The target is an ASCH domain-containing protein from Exiguobacterium.

Target sequence: MLHNMGLYEEPFHSIQTGKKVIEIRLNDQKRQAIKVDDLIEFKNLSNGEQLTVRVTKRETFKDFQSLYEKISLEAIDCIGWSMPELLKSTYAIYLKEAEQQFGALALTIEIIE

Starting binder sequence: MISKLYIPKFKVDFEVKSVYEKDGKTYATVYDPQEDKDIIAELIFDGNKITAKMYGGGPIPIELKYN

Modelled complex:
Amino acid sequence: MLHNMGLYEEPFHSIQTGKKVIEIRLNDQKRQAIKVDDLIEFKNLSNGEQLTVRVTKRETFKDFQSLYEKISLEAIDCIGWSMPELLKSTYAIYLKEAEQQFGALALTIEIIE
Amino acid sequence: MISKLYIPKFKVDFEVKSVYEKDGKTYATVYDPQEDKDIIAELIFDGNKITAKMYGGGPIPIELKYN
Repeated sequence: MLHNMGLYEEPFHSIQTGKKVIEIRLNDQKRQAIKVDDLIEFKNLSNGEQLTVRVTKRETFKDFQSLYEKISLEAIDCIGWSMPELLKSTYAIYLKEAEQQFGALALTIEIIE
Repeated sequence: MISKLYIPKFKVDFEVKSVYEKDGKTYATVYDPQEDKDIIAELIFDGNKITAKMYGGGPIPIELKYN
């Protein structure tokens, strides 16, 4: 199945260059529909550029802290980031109430085109 | 009429669907294209600078674009 998702310029570039191989989202209803072997077409929200990836692994976590404790920071282009820095950037995007309701999602991806 | 909320940090426009005031504060309902949903942003006017609070995060600089 093909899913369409937007990305800000910085994470889009990190995926495009192979520095980021894990995408992190709130595991909301839209993301719960994404399965292993599905395709995602990412759109760079700044300029409309697109890239397509295949989902190779799907991992769910109770919260983003547990996610960051489990995954490789290299895989998300965050080598050297502290837990406080990671969580600050996360909660600039997601409400703690939404995290409590839905949990966190890590999708391992590989570029197709 | 305000049509877009531009976030310089992310270089992205959020479509503004409505603007309203409540309890002396200004809010906008905007479309978040990354999350593909409408959210509420508190708009904070501080002299010539405008910031928005979204998702419970601290204020970030924004620009309003008018129709």

All structures and binding outcomes described here are computed predictions rather than measurements.

## Mutant 1: Asp36→Trp and Tyr55→Thr

The starting binder has no reliable placement on the target, so neither its strand residue Asp36 nor its loop residue Tyr55 has defined contacts. With tryptophan and threonine in their places, the mutant ranks worse. Its placement is also uncertain, leaving no contacts to explain the result. The starting design remains the parent, the best design so far and the basis of the next mutant.

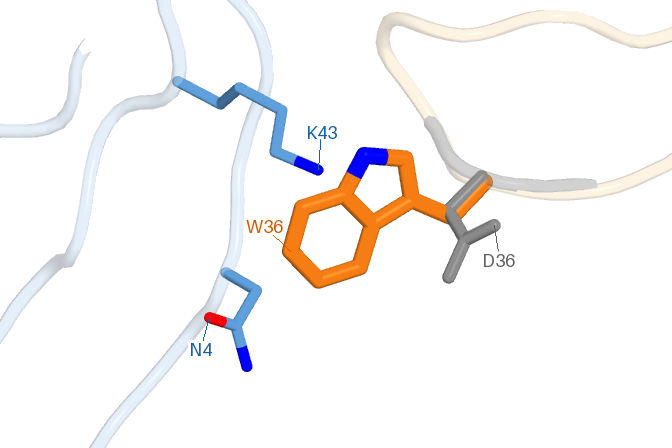
Asp36→Trp with the old binder laid onto the new pose, showing the old side chain in gray, the new one in orange and target Asn4 and Lys43 in blue. Here and below, any dashes link polar atoms that lie close in one sampled model; only those that persist from model to model count as bonds in the text.

## Mutant 2: Phe10→Tyr and Gln34→His

Two binder loop residues without defined contacts change: Phe10 gains a hydroxyl, and Gln34 trades its amide for an imidazole ring. Predicted affinity increases, and this mutant becomes the parent.

The binder now adopts a definite position, with Tyr10 against target Tyr8. His34 lies against target Gly6, Leu7, Tyr8 and Leu45, while its backbone hydrogen-bonds to Arg25 and the Gly6 backbone. A ring plausibly suits this largely nonpolar patch, although either substitution could be responsible for the gain.

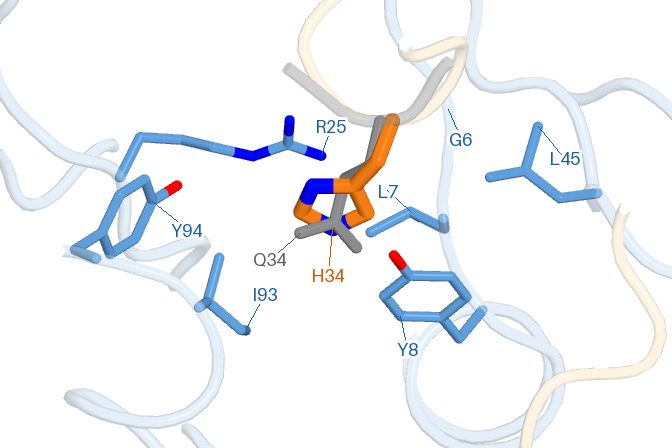
Gln34→His with target Gly6, Leu7, Tyr8, Arg25 and Leu45.

## Mutant 3: Tyr10→Leu and Glu35→Asp

Binder Tyr10 touches target Tyr8. Binder Glu35, in a loop, forms salt bridges with target Arg25 and Arg31 and a backbone hydrogen bond to Arg31. It also rests against and hydrogen-bonds to target Tyr94, and lies near the like charge of Asp28.

The mutant ranks far worse and loses its defined placement. Aspartate keeps the charge but is one methylene shorter, so it may fail to reach the same partners. This pair alone cannot exclude an effect of Leu10.

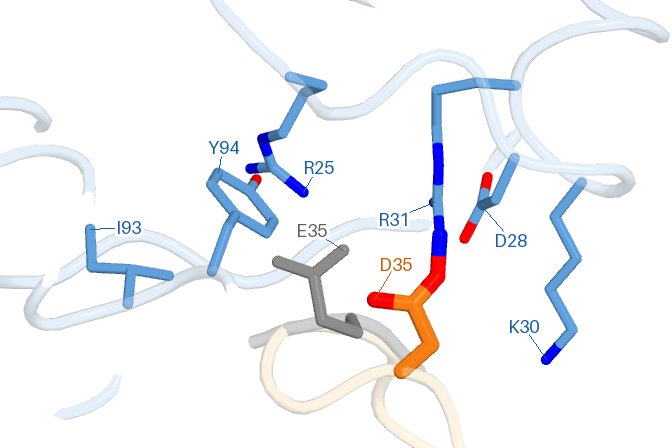
Glu35→Asp with target Arg25, Asp28, Arg31 and Tyr94.

## Mutant 4: Pro33→Gln and Asp36→Thr

In the parent, loop residue Pro33 contacts target Leu45 and shares a backbone hydrogen bond with target Gly6, while Asp36 forms a salt bridge with target Lys30. Predicted affinity decreases sharply when both are replaced, and no reliable complex emerges. Losing proline may loosen the loop, and neutral threonine cannot form the salt bridge. Either could account for the decline.

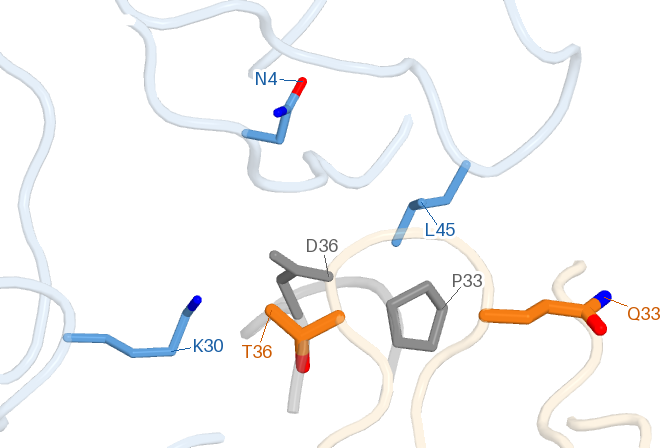
Pro33→Gln and Asp36→Thr laid onto the parent's pose, with target Asn4, Lys30 and Leu45.

## Mutant 5: His34→Tyr

A larger ring replaces binder His34, which lies against target Gly6, Leu7, Tyr8 and Leu45. The mutant ranks about the same, so the parent is kept.

Tyr34 preserves those contacts and the backbone hydrogen bonds, and adds packing against target Arg25 and Ile93. Meanwhile, binder Val12 loses contact with target Tyr8. The site appears to accept either ring, with gains and losses perhaps cancelling.

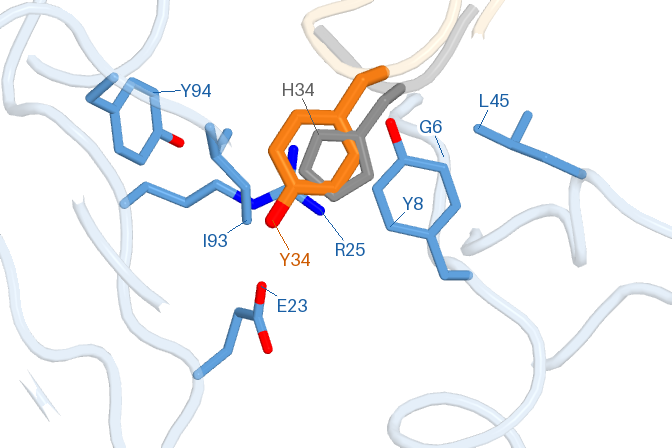
His34→Tyr with target Gly6, Tyr8, Arg25, Leu45 and Ile93.

## Mutant 6: Tyr10→Leu and Phe14→Val

Two aromatic binder residues become aliphatic: Tyr10, which rests on target Tyr8, and strand residue Phe14, which only grazes it. Predicted affinity is essentially unchanged, and neither substitution is retained.

Leu10 still contacts Tyr8, whereas Val14 has no lasting target contact. Binder Val12 loses Tyr8, and binder His34 gives up packing with target Gly6 and Leu7 but gains a hydrogen bond to Arg25. Since leucine is tolerated here, Glu35→Asp becomes the likelier cause of the decline in mutant 3.

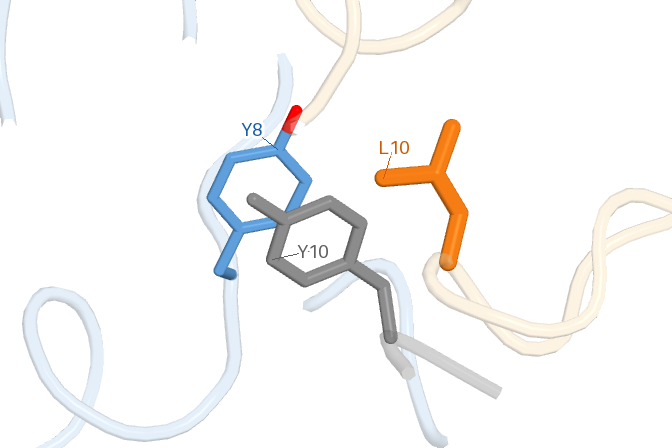
Tyr10→Leu with target Tyr8.

## Mutant 7: Lys11→Leu and Glu35→Ala

Binder Lys11, on a strand, lightly brushes target Leu45 and Ser46, while Glu35 engages target Arg25, Arg31 and Tyr94. Making both nonpolar gives a mutant that underperforms in silico and cannot be placed with confidence. Alanine lacks the reach and polar group of glutamate, a plausible cause, though Leu11 may contribute.

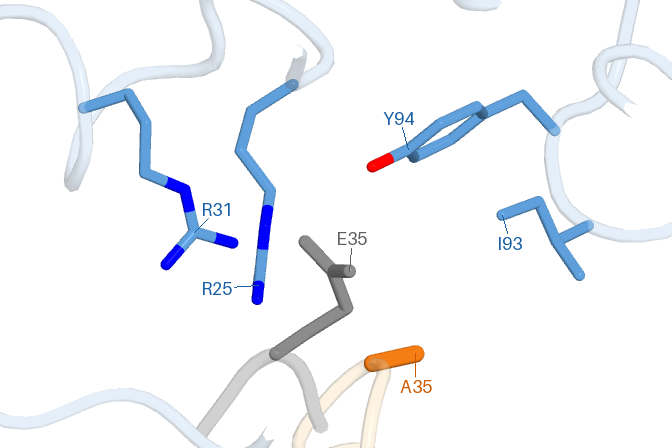
Glu35→Ala with target Arg25, Arg31, Ile93 and Tyr94.

## Mutant 8: Asp36→Tyr and Gly57→Phe

Aromatic residues replace binder Asp36, the partner of target Lys30, and binder Gly57, a loop residue that skims target Tyr91, Ala92 and Leu95. This mutant is predicted to bind far worse, and its position on the target is unresolved. Loss of the salt bridge may be responsible, as may crowding where glycine needed almost no room.

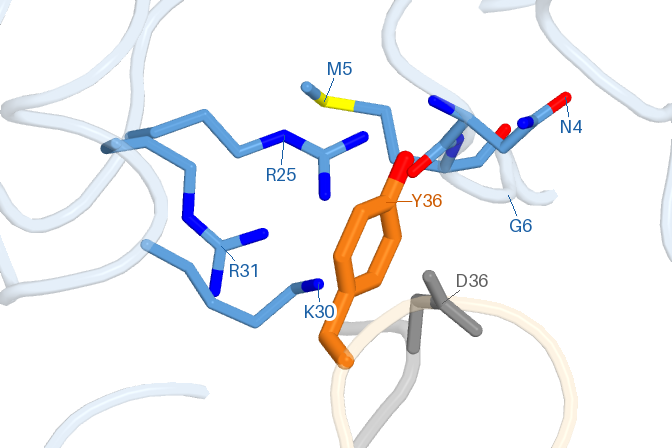
Asp36→Tyr laid onto the parent's pose, with target Asn4, Met5, Gly6, Arg25, Lys30 and Arg31.

## Mutant 9: Asp38→Asn

Binder Asp38 shares a strand with Asp36 and makes no persistent contact with the target. Asparagine removes its charge while keeping nearly the same shape. Predicted affinity increases greatly, making this the new parent.

Asn38 also has no lasting target contact, but the interface shifts. Binder Lys11 gains a salt bridge with target Glu9, and His34 gains packing with target Arg25 and a backbone hydrogen bond to Arg31. Binder Pro33 and His34 both release target Gly6. Removing a charge near the binder's acidic Glu35 and Asp36 may let this segment settle differently, although the contacts do not establish a mechanism.

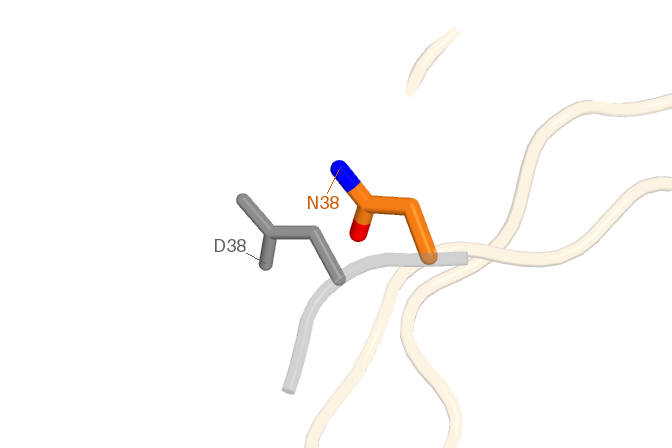
Asp38→Asn, with no target residue close enough to be drawn.

## Mutant 10: Asp36→Trp

Tryptophan replaces binder Asp36, which still pairs with target Lys30. The mutant ranks far worse, with no dependable placement. This single substitution isolates position 36: the lost salt bridge, the added bulk or both probably disrupt the interface. The result also suggests that replacing Asp36 contributes to the declines in mutants 4 and 8.

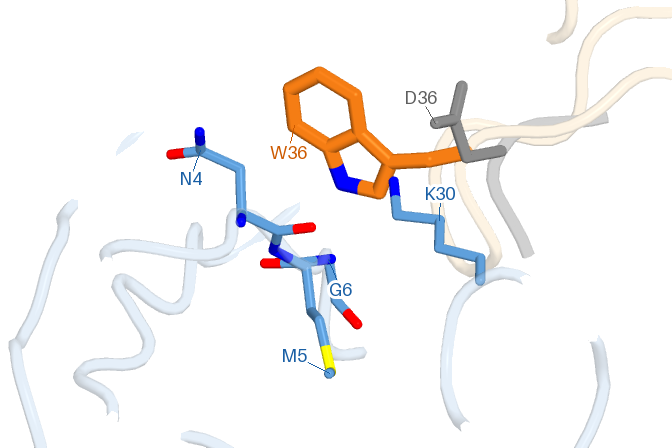
Asp36→Trp with target Asn4, Met5, Gly6 and Lys30.

## Mutant 11: Val12→Ile and Phe14→Trp

Two side chains on one binder strand grow larger. Val12 sits against target Tyr8 and Leu45, and Phe14 makes only glancing contact with Tyr8. The mutant underperforms the parent in silico by a wide margin.

Ile12 keeps valine's contacts and adds target Ser46, while Trp14 still only grazes Tyr8. These contacts do not explain the decline, but they show that touching more of the target need not improve a design.

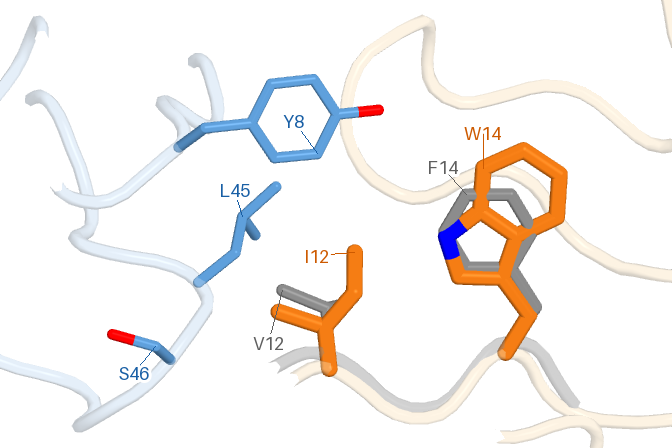
Val12→Ile and Phe14→Trp with target Tyr8, Leu45 and Ser46.

## Mutant 12: Leu5→Ile and Lys53→Trp

Leu5 and Lys53 lie on separate binder strands, and neither consistently touches the target. With isoleucine and tryptophan there, the mutant is predicted to bind better and becomes the parent.

The new residues also stay out of the interface, yet binder His34 gains packing with target Leu45, and binder Tyr55 with target Leu95. Both new side chains are common in β-strands and may help the sheet position its loops. Their separate contributions are unknown.

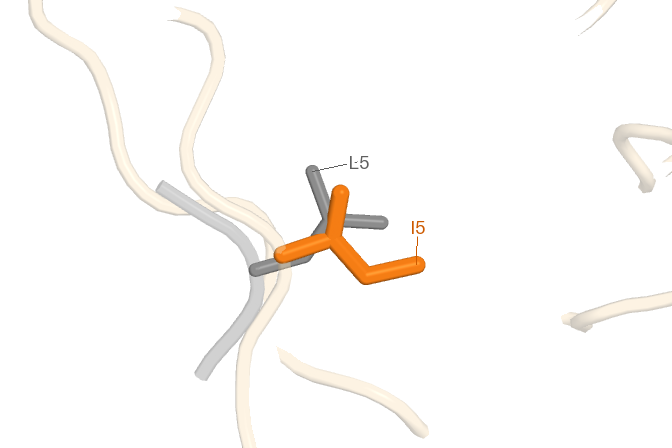
Leu5→Ile, with no target residue near enough to be shown.

## Mutant 13: Glu35→Gln

Glutamine keeps the length of binder Glu35 but removes the charge that pairs with target Arg25 and Arg31. The mutant ranks about level with the parent and is not carried forward.

The salt bridges and the hydrogen bond to target Tyr94 disappear, and binder His34 loses contact with target Leu7 and Leu45. However, Gln35 still lies against Tyr94, keeps its backbone hydrogen bond to Arg31 and adds a hydrogen bond to the backbone of target Ile93. It also avoids repulsion from target Asp28. Length and hydrogen bonding therefore seem more important here than charge.

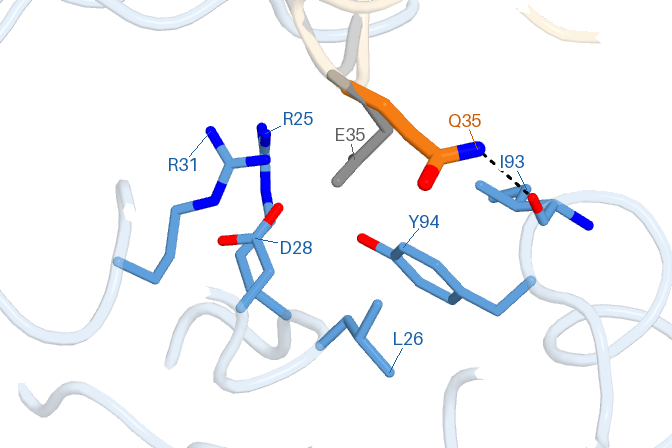
Glu35→Gln with target Arg25, Asp28, Arg31, Ile93 and Tyr94.

## Mutant 14: Glu35→Ala and Asp36→Lys

Alanine truncates binder Glu35, the partner of target Arg25, Arg31 and Tyr94, while lysine reverses the charge of Asp36 opposite target Lys30. Predicted affinity decreases steeply, and the binder has no well-defined position. A likely reason is that this basic patch loses both acidic partners and faces a positive charge instead.

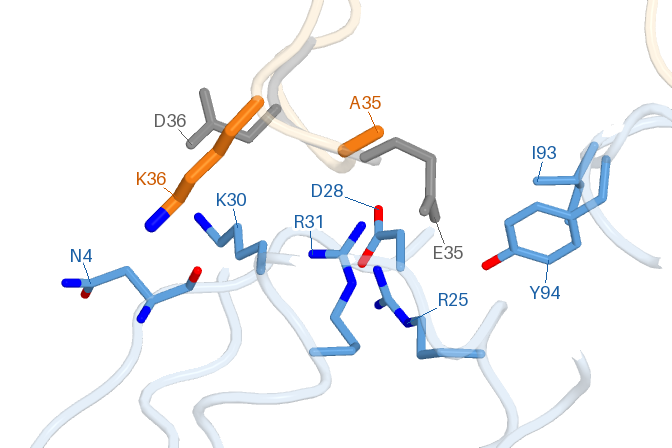
Glu35→Ala and Asp36→Lys laid onto the parent's pose, with target Arg25, Lys30, Arg31 and Tyr94.

## Mutant 15: Phe14→Trp

Binder Phe14, in marginal contact with target Tyr8, is now enlarged on its own. The mutant is predicted to bind far worse.

Trp14 scarcely touches Tyr8 either, but other contacts move. Binder Pro33 and His34 regain backbone hydrogen bonds with target Gly6, and Glu35 presses against target Arg31. Binder Lys11 loses its salt bridge with target Glu9, His34 loses target Leu7, and Tyr55 loses target Ile93. The larger ring may shift the binder, partly undoing the rearrangement seen in mutant 9. It could also account for the outcome of mutant 11.

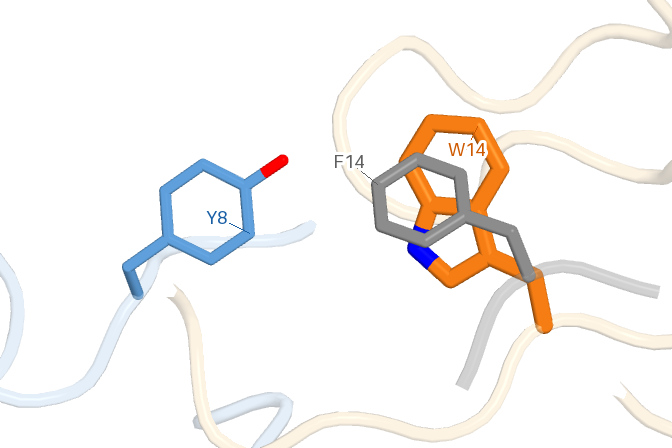
Phe14→Trp with target Tyr8.

## Mutant 16: His34→Glu and Glu35→Gln

These substitutions move a negative charge one place along the binder loop. In the parent, His34 contacts target Leu7, Tyr8, Arg25, Leu45 and Ile93, and Glu35 pairs with target Arg25 and Arg31. The two designs perform about equally in silico, so the parent stays.

Glu34 lies against target Tyr8, Arg25 and Tyr94, forming a salt bridge with Arg25 and a hydrogen bond to Tyr94, while Gln35 behaves as in mutant 13. The new polar contacts may offset the reduced nonpolar packing and the nearby like charge of target Glu23.

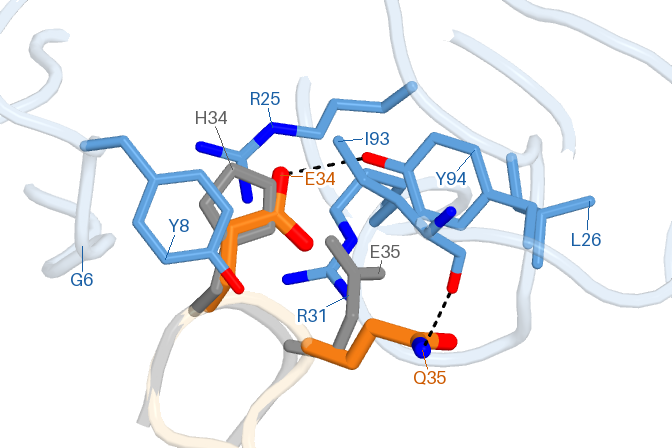
His34→Glu and Glu35→Gln with target Tyr8, Arg25, Arg31, Ile93 and Tyr94.

## Mutant 17: Glu35→Asn and Tyr55→Ile

Smaller residues replace binder Glu35, which spans target Arg25, Arg31 and Tyr94, and binder Tyr55, which covers target Ile93 and Leu95. The mutant ranks far worse.

Asn35 keeps the hydrogen bonds to Arg31 and Tyr94, but neither the salt bridges nor the packing with Tyr94. Ile55 only brushes target Ala92 and Ile93, and binder His34 loses target Leu45 and Ile93. Insufficient reach at one or both positions is the probable cause.

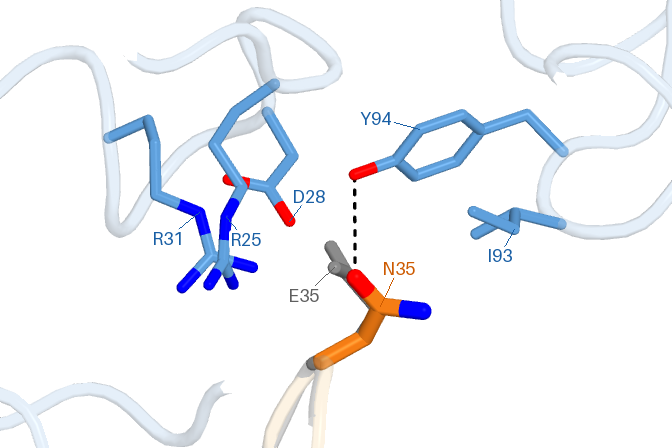
Glu35→Asn with target Arg25, Asp28, Arg31, Ile93 and Tyr94.

## The final design and the target's preferences

Mutant 12 is the best design overall. It carries Leu5→Ile, Phe10→Tyr, Gln34→His, Asp38→Asn and Lys53→Trp, ranks far better than the starting binder and has a confidently predicted interface.

Final binder sequence: MISKIYIPKYKVDFEVKSVYEKDGKTYATVYDPHEDKNIIAELIFDGNKITAWMYGGGPIPIELKYN

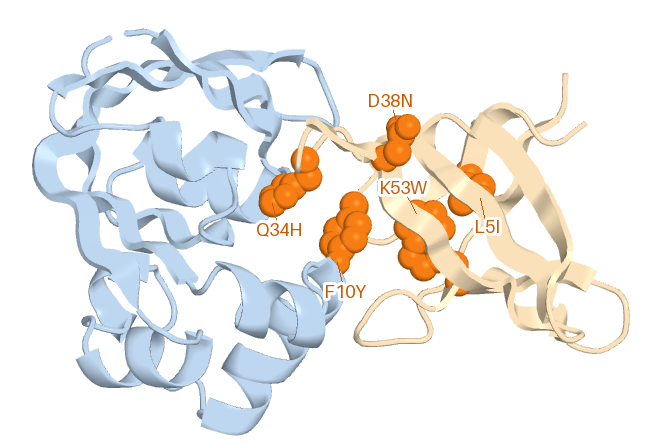
The final complex, with the target in pale blue, the binder in pale orange and side chains that differ from the start as orange spheres.

The predictions favor an interface centered on binder positions 33 to 36. Pro33 and His34 cover the target patch around Tyr8 and Leu45, and position 34 also accepts tyrosine, or glutamate when paired with Gln35. Position 35 does best with a long polar side chain, glutamate or glutamine, beside target Arg31 and Tyr94. Position 36 favors aspartate opposite target Lys30.

On one flank, the favored binder has an aromatic or nonpolar residue at position 10 against target Tyr8, Val12 against target Tyr8 and Leu45, and Lys11 paired with target Glu9. On the other, binder Tyr55 covers target Ile93 and Leu95, Ile60 meets target Ala92, and Gly57 shares a backbone hydrogen bond with target Tyr91. Outside the interface, the predictions favor neutral Asn38 and the combination of Ile5 and Trp53 in the binder. They argue against shortening its residue 35, replacing Asp36 with a bulky, neutral or positive residue, and enlarging Phe14 to tryptophan.